User: What chemical problem does this site on the Clupeocephala FA92A protein pose?

Reply: A binder must cover a largely helical surface that mixes oily and aromatic side chains with charged ones, burying the former without stranding the latter. All structures and binding effects here are computed, not measured, and may be mistaken.

User: Here is the target: SFRRTIVATRQIQDNITNVEKHFGDLCQLFAGYVRKTARLRDKADLLVKEVNVYADTETPNLKNGLKLFADQLAKVQDYRQAEVERLEAKVVEPLKSYGTVVKLKREDLKTTQNARNREAKQMQQLERMRHRNPSDRQIIVSFLAKYTTIFSLVYCRLTV

And the starting minibinder, our working design: GEDEEYEELLAEFEEYQPRLVEAVRNPSPDDAELNEEFQRLYIRLVELAADAGDWDRLRALLRAMFRLSEAVVEIAAERAADDDD

Backbone model:
């Protein structure tokens, strides 16, 4: 049981590391998807508005048909927005957290001083954990494990 | 004991570091296994140090990751500068 728990934990960490190796392109693709979906939604809202304006000039049968079409188009945009919000919360936000760290590591290529300042900040965070949560093994391991993830993303980028 | 296990794994971890740096200098398809084994060693060391409440070891492991990252990035910058010339 204890051995199975350790193996399962390491397998989960390996899976997360593998996903993060391909992170950059996925984050950019999802961000682009969200931007284009927002633009599509805006255009569809304009279309809904114009269909309704035209429908108000028509006879009752055609007016009713155009109003129903406009209503269905608006409902599709509500569904699209809800889908995008869920993807942002469940996929994009976790990837952005790791992507921000990777981007900061690439920017550290420019100055040794920036790299040392970032290191000092992370050492301070580890010291705060010692004072605030010294027995919380899971938080400690999780904090330090993210640096193998960051390194792996940079390393794979440089060796492939 | 656990102190002996940590020291044995630490020695192995330290041997992987120059191999990872060399893989950045001369990339090979076989290098993915190096990184996977390095990650397993690092995680095991972190677990041992955290279980022991050994904050000196935790700090040393984190510092080693920053030093390794610096070495890897510096070689990549040297390669990019050579290519631009």
């Amino acid at each position: 049981s204890f051995r199975r728990t350790i193996v399962a934990t390491r397998q989960i960490q390996d899976n997360i590391t593998n996903v993060e190796k391909h992170f950059g392109d996925l984050c950019q693709l999802f961000a682009g998807y969200v931007r284009k979906t927002a633009r599509l939604r805006d255009k569809a809202d304009l279309l809904v508005k114009e269909v309704n304006v035209y429908a108000d000039t028509e006879t009752p049968n055609l007016k009713n048909g155009l109003k129903l079409f406009a209503d269905q188009l608006a409902k599709v945009q509500d569904y699209r927005q809800a889908e995008v919000e869920r993807l942002e919360a469940k996929v994009v936000e976790p990837l952005k957290s790791y992507g921000t760290v990777v981007k900061l590591k690439r920017e550290d290529l420019k100055t040794t001083q920036n790299a040392r300042n970032r290191e000092a900040k992370q050492m301070q965070q580890l010291e705060r954990m010692r004072h605030r949560n010294p027995s919380d093994r899971q938080i400690i391991v999780s904090f330090l494990a993210k640096y193998t993830t960051i390194f792996s993303l940079v390393y794979c980028r440089l060796t492939v | 004991g656990e102190d002996e296990e940590y020291e044995e794994l630490l020695a192995e971890f330290e041997e992987y570091q120059p191999r990872l740096v060399e893989a950045v200098r001369n990339p090979s398809p076989d290098d993915a296994e190096l990184n996977e084994e390095f990650q397993r060693l690092y995680i095991r060391l972190v677990e041992l140090a955290a279980d022991a409440g050994d904050w000196d070891r935790l700090r040393a492991l984190l510092r080693a990751m920053f030093r390794l990252s610096e070495a890897v990035v510096e070689i990549a910058a040297e390669r990019a500068a050579d290519d631009d010339d």

Briefly: what do Leu20Phe and Arg44Glu do to binding?

Reply: No effect is predicted, so neither replacement is kept. In the binder's first helix, Leu20 lies against target Phe151 and Tyr155; phenylalanine trades Tyr155 for Ile150 and Val154 as the pose shifts, perhaps an even hydrophobic exchange. Binder position 44, in the second helix, makes no lasting contact with either charge.

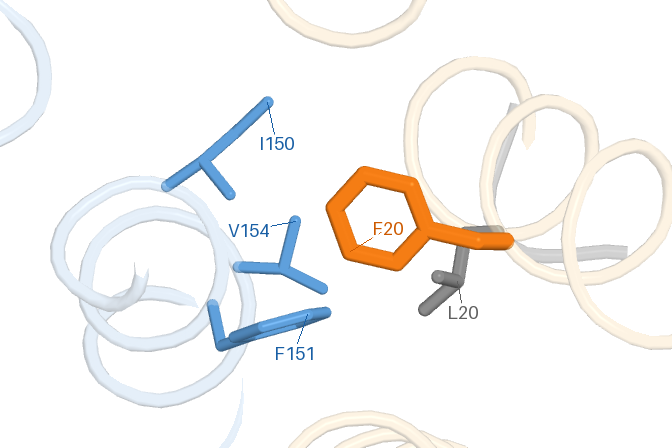
Leu20Phe beside Ile150, Phe151 and Val154, with the old side chain gray, the new one orange and target residues blue. In every panel, a dashed line is a polar contact in that particular model; the text counts only contacts that most of the models share.

User: Is binding lower or higher after Asp3Glu and Glu8Arg?

Reply: Neither; it is predicted to be essentially the same, and the working design stands. Both first-helix positions stay clear of the target, which probably explains why even a charge reversal goes unnoticed.

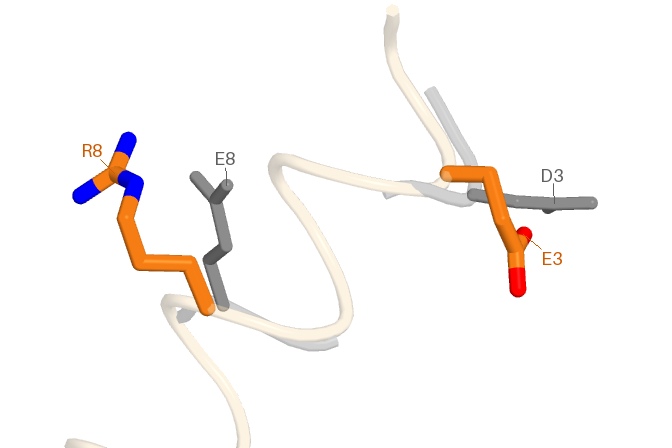
Asp3Glu and Glu8Arg, with no target residue near enough to draw.

User: With Leu20Gln and Leu34Tyr, is binding tightened or loosened?

Reply: Loosened, by the look of the model, so both are dropped. Gln20 hydrogen-bonds to target Tyr155 but leaves Phe151, and a polar amide may be a poor substitute for oily cover. In the second helix, Leu34 only grazes Tyr155, and tyrosine finds no steady partner.

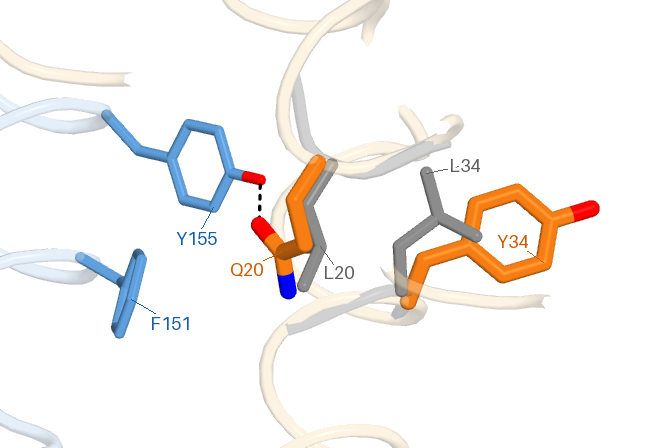
Leu20Gln and Leu34Tyr, with target Phe151 and Tyr155.

User: What about Asp31Leu with Arg63Trp?

Reply: No predicted effect, and neither is retained. The binder's loop residue 31 goes from brushing target Tyr155 to resting on it and Thr159, but binder Val24 and Pro27 lose Thr159, possibly cancelling the gain. Trp63, in the third helix, meets Met123 just as arginine does.

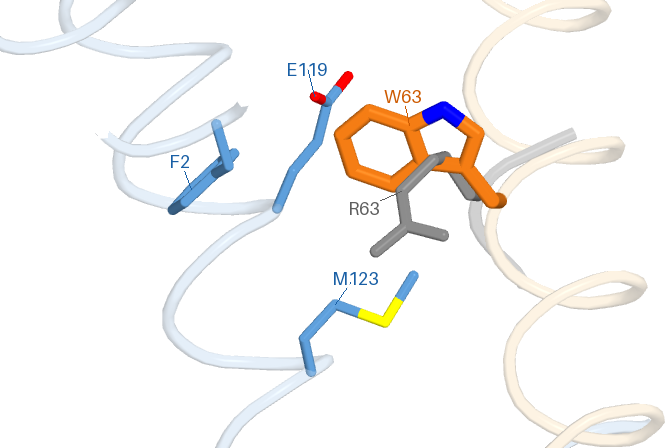
Arg63Trp near target Glu119 and Met123.

User: Is binding lower or higher after Leu62Gln and Leu68Pro?

Reply: Much lower, the prediction says, and the mutant is discarded. Binder Leu62 nestles among target Gln122, Met123, Leu144 and Tyr147. Glutamine adds hydrogen bonds to Tyr147 and the Gln122 backbone, but brings polarity into greasy surroundings. Pro68 still touches Phe151, yet proline tends to break helices, here the third. Either could be responsible.

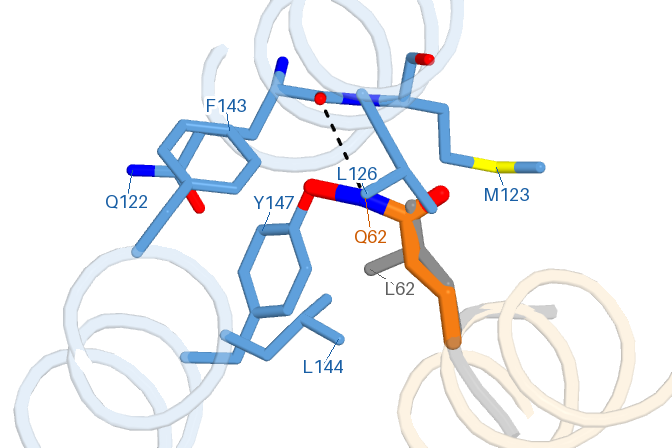
Leu62Gln among target Gln122, Met123, Leu126, Leu144 and Tyr147.

User: Do Leu20Val and Phe66Trp tighten or loosen it?

Reply: They loosen it in the model, so neither stays. Val20 keeps leucine's partners and adds a backbone hydrogen bond to target Tyr155. In the third helix, Phe66 lies against target Glu119, Gln122 and Tyr147, and tryptophan also reaches Arg118. However, the pose shifts and binder Asn35 loses its hydrogen bond to Ser152, so the size changes may disturb the fit.

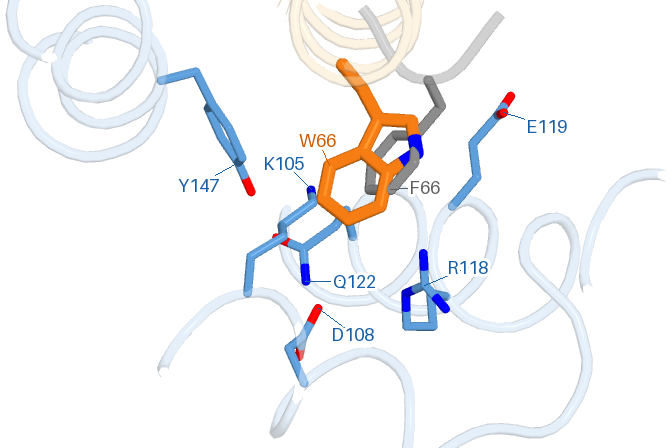
Phe66Trp with target Arg118, Glu119, Gln122 and Tyr147.

User: Briefly: Leu58Phe and Ser69Asp?

Reply: They are predicted to impair binding and are set aside. Both sit in the third helix. Phe58 adds target Leu126 to leucine's Ile140 and Leu144, while Asp69 swaps a faint touch on Phe151 for a salt bridge to Arg118. Yet binder contacts with Thr159 and Ser152 vanish. Crowding at 58 or charge near the aromatic surface could outweigh the gains.

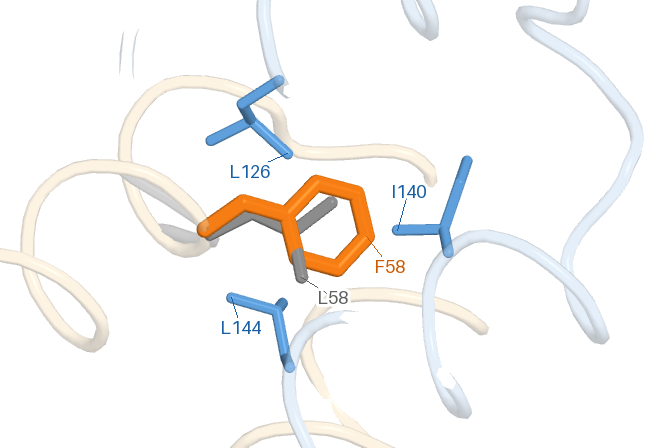
Leu58Phe against target Leu126, Ile140 and Leu144.

User: Lower or higher after Trp55Arg and Phe66Tyr?

Reply: Far lower by prediction, with no reliable placement of the binder, so both go. Trp55, early in the third helix, spreads across target Leu126, Met129, Arg130, Pro134 and Ile140. Arginine would remove that broad ring and put positive charge near Arg130. That is a plausible cause, though the added hydroxyl at 66 cannot be cleared.

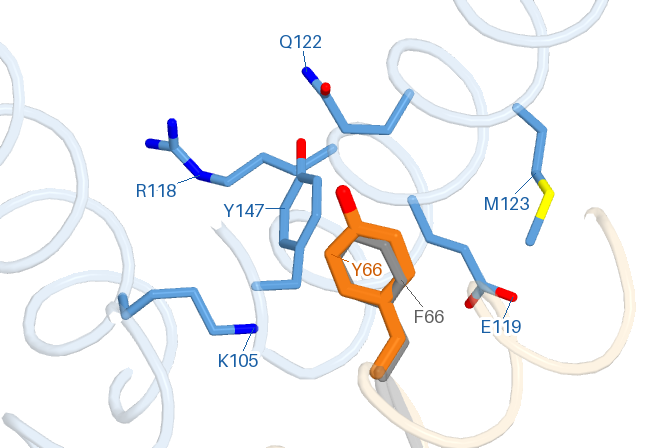
Phe66Tyr laid onto the earlier pose, near target Glu119, Gln122 and Tyr147.

User: Tightened or loosened with Glu36Asp and Leu68Asp?

Reply: Loosened, going by the model; the working design is unchanged. Position 36, in the second helix, has no steady partner either way. Asp68 nearly loses leucine's contact with target Phe151, and a short, charged side chain seems ill suited to covering that ring.

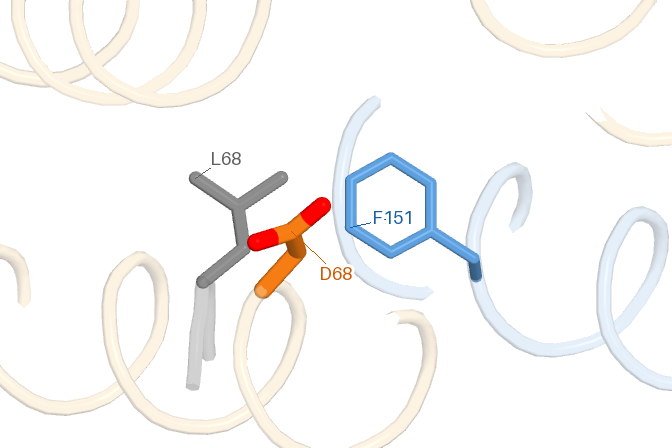
Leu68Asp beside target Phe151.

User: What do Phe66Asn and Val72His do?

Reply: Essentially nothing to predicted binding, so they are not adopted. Asn66 gives up target Tyr147 but hydrogen-bonds to Gln122. Further along the third helix, His72 keeps valine's contact with Phe151 and hydrogen-bonds to Tyr155. These polar gains may offset the lost packing.

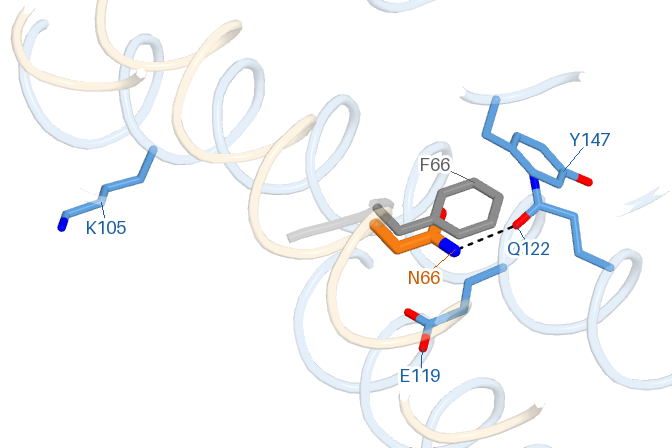
Phe66Asn near target Glu119, Gln122 and Tyr147.

User: Is binding lower or higher after Tyr42Asp and Phe66Arg?

Reply: Predicted to be far lower, with no trustworthy bound arrangement, so both are dropped. Tyr42, in the second helix, covers target Leu144 and Thr148 and hydrogen-bonds to the Leu144 backbone. Aspartate is probably too short and charged for either job, while Arg66 might be repelled by target Arg118. Their effects cannot be separated.

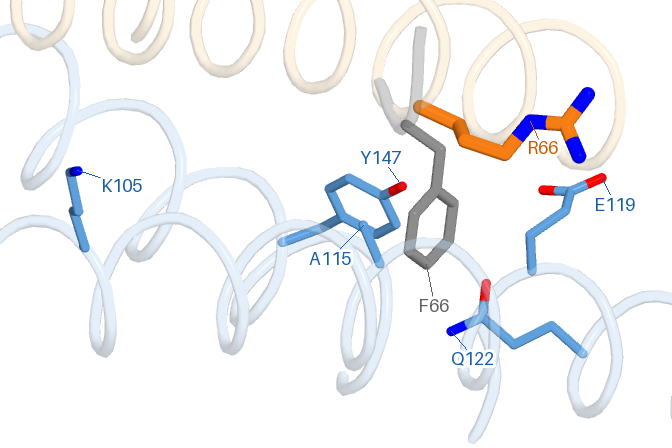
Phe66Arg near target Lys105, Glu119, Gln122 and Tyr147.

User: Do Glu47Gln and Arg79Lys tighten or loosen it?

Reply: Seemingly neither, in the prediction, and they are not kept. Second-helix Gln47 leans on target Val141 as glutamate does. Late in the third helix, Lys79 loses arginine's hydrogen bond to the Leu158 backbone, which suggests that bond matters little.

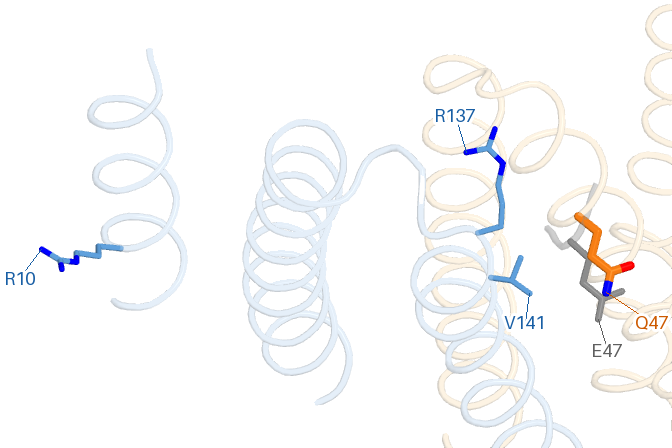
Glu47Gln with target Arg10, Arg137 and Val141.

User: Briefly: Phe66Ser and Val73Glu?

Reply: They improve predicted binding, and this mutant becomes the working design. Ser66 gives up target Gln122 and Tyr147 but hydrogen-bonds to Glu119. In the same helix, Val73 only skims Leu109 and Val154, whereas glutamate forms a salt bridge with Arg118. Both plausibly suit this charged patch, though neither can be credited alone.

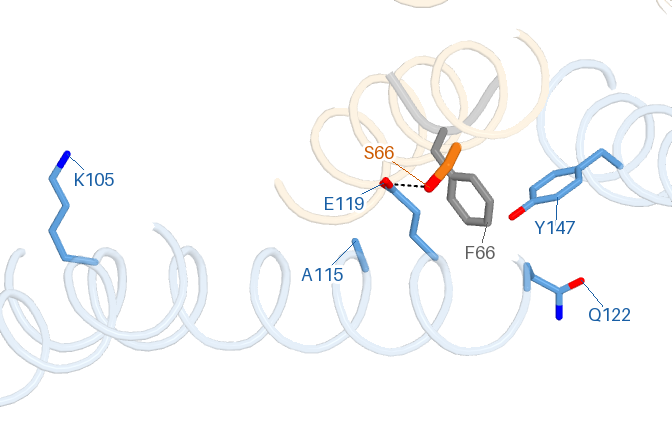
Phe66Ser near target Glu119, Gln122 and Tyr147.

User: Lower or higher after Leu58Lys and Ala76Val?

Reply: Much lower in the model, which cannot settle on a pose, so neither is carried forward. Lysine would put a charge where binder Leu58 meets oily target Ile140 and Leu144. Third-helix Ala76 touches Leu158, and branched valine could crowd it or strain the helix.

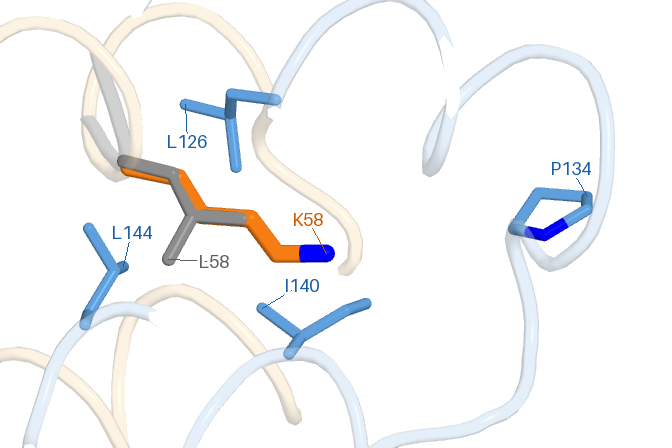
Leu58Lys laid onto the earlier pose, near target Leu126, Ile140 and Leu144.

User: With Ser66Met and Ser69Leu, is binding tightened or loosened?

Reply: Tightened, by the look of the prediction, and both join Glu73 in the working design. Met66 exchanges serine's hydrogen bond for packing along target Arg118, Glu119, Gln122 and Tyr147. Where Ser69 hardly reaches Tyr147 and Phe151, leucine settles against Ile150, Phe151 and Val154. Extra nonpolar burial is the likely reason, with each share unknown.

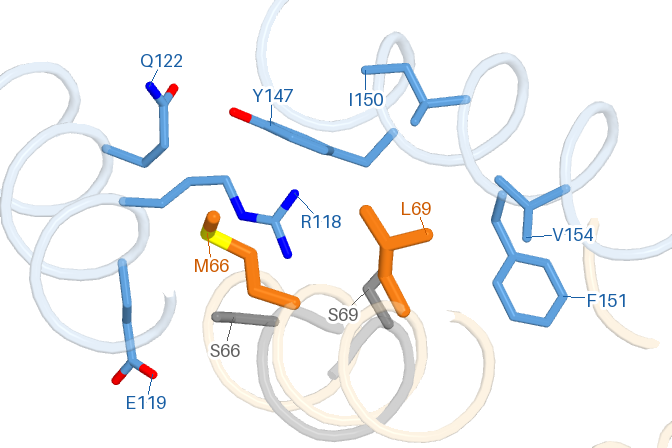
Ser66Met and Ser69Leu with target Arg118, Glu119, Gln122, Tyr147, Ile150, Phe151 and Val154.

User: And Asn35Met with Glu47Asp?

Reply: They impair modelled binding and are left out. In the second helix, Met35 touches target Phe151 and Tyr155 but forfeits asparagine's hydrogen bond to Ser152. Binder Tyr42 also loses its bond to the Leu144 backbone. Position 47 is marginal before and after, so the lost hydrogen bonds look the likelier cause.

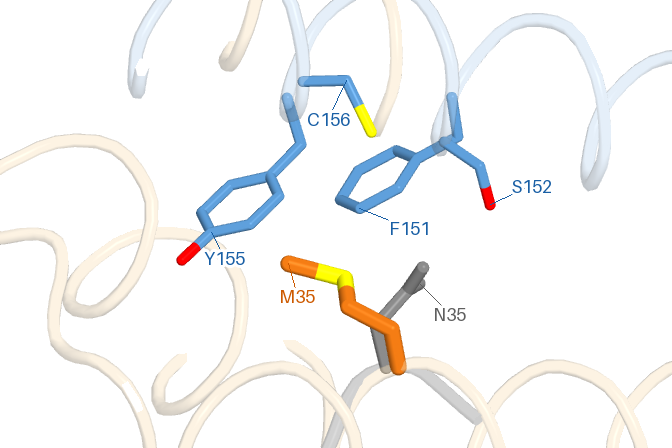
Asn35Met near target Phe151, Ser152 and Tyr155.

User: Is binding lower or higher after Leu20His and Arg67Phe?

Reply: Lower, as computed, so the working design stands. His20 keeps target Tyr155 but, like glutamine, leaves Phe151. Third-helix Phe67 finds no steady partner, losing arginine's salt bridge to Glu119 along with its like-charge approach to Arg116. Either lost attraction could matter.

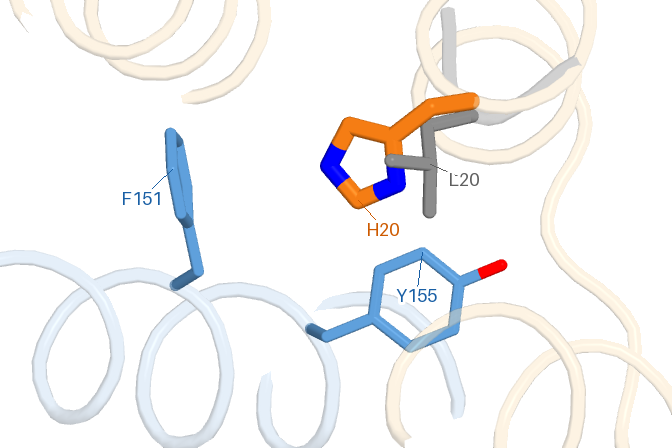
Leu20His beside target Phe151 and Tyr155.

User: Which design is best overall?

Reply: The one carrying Phe66Met, Ser69Leu and Val73Glu, which is predicted to bind better than the start, with a confidently modelled interface.

Its sequence is: GEDEEYEELLAEFEEYQPRLVEAVRNPSPDDAELNEEFQRLYIRLVELAADAGDWDRLRALLRAMMRLLEAVEEIAAERAADDDD

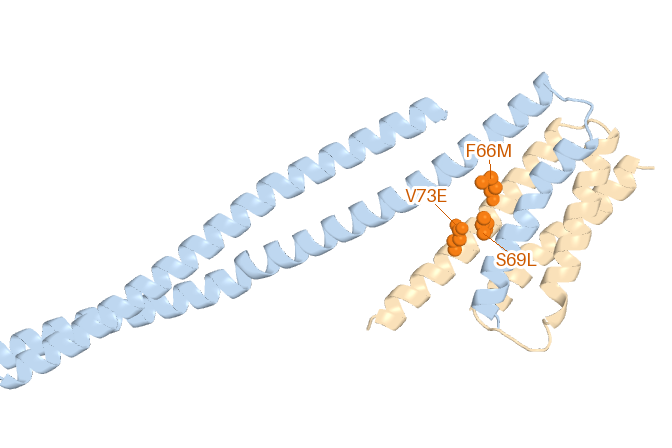
The final complex, with the target pale blue, the binder pale orange and side chains that differ from the start as orange spheres.

User: What does this target want from a binder?

Reply: Replacements come in pairs, so single positions are inferences. The predictions favor hydrophobic cover of two target regions. Around Leu126, Ile140, Leu144 and Tyr147, the binder supplies aromatic Tyr42 and Trp55, aliphatic Leu58 and Leu62, and flexible Met66, although position 66 also tolerates small polar residues. Around Phe151, it supplies Leu68, Leu69 and a sizeable nonpolar residue at 20.

Alongside these, the predictions favor polar partners: binder Asn35 for target Ser152, Glu73 for Arg118, and Arg67 for Glu119. They disfavor charge at binder positions 42, 55, 58 and 68, polar residues at 20 and 62, and proline within the third helix. Extra bulk or a new hydrogen bond is no guarantee of a predicted gain, especially when existing contacts are lost.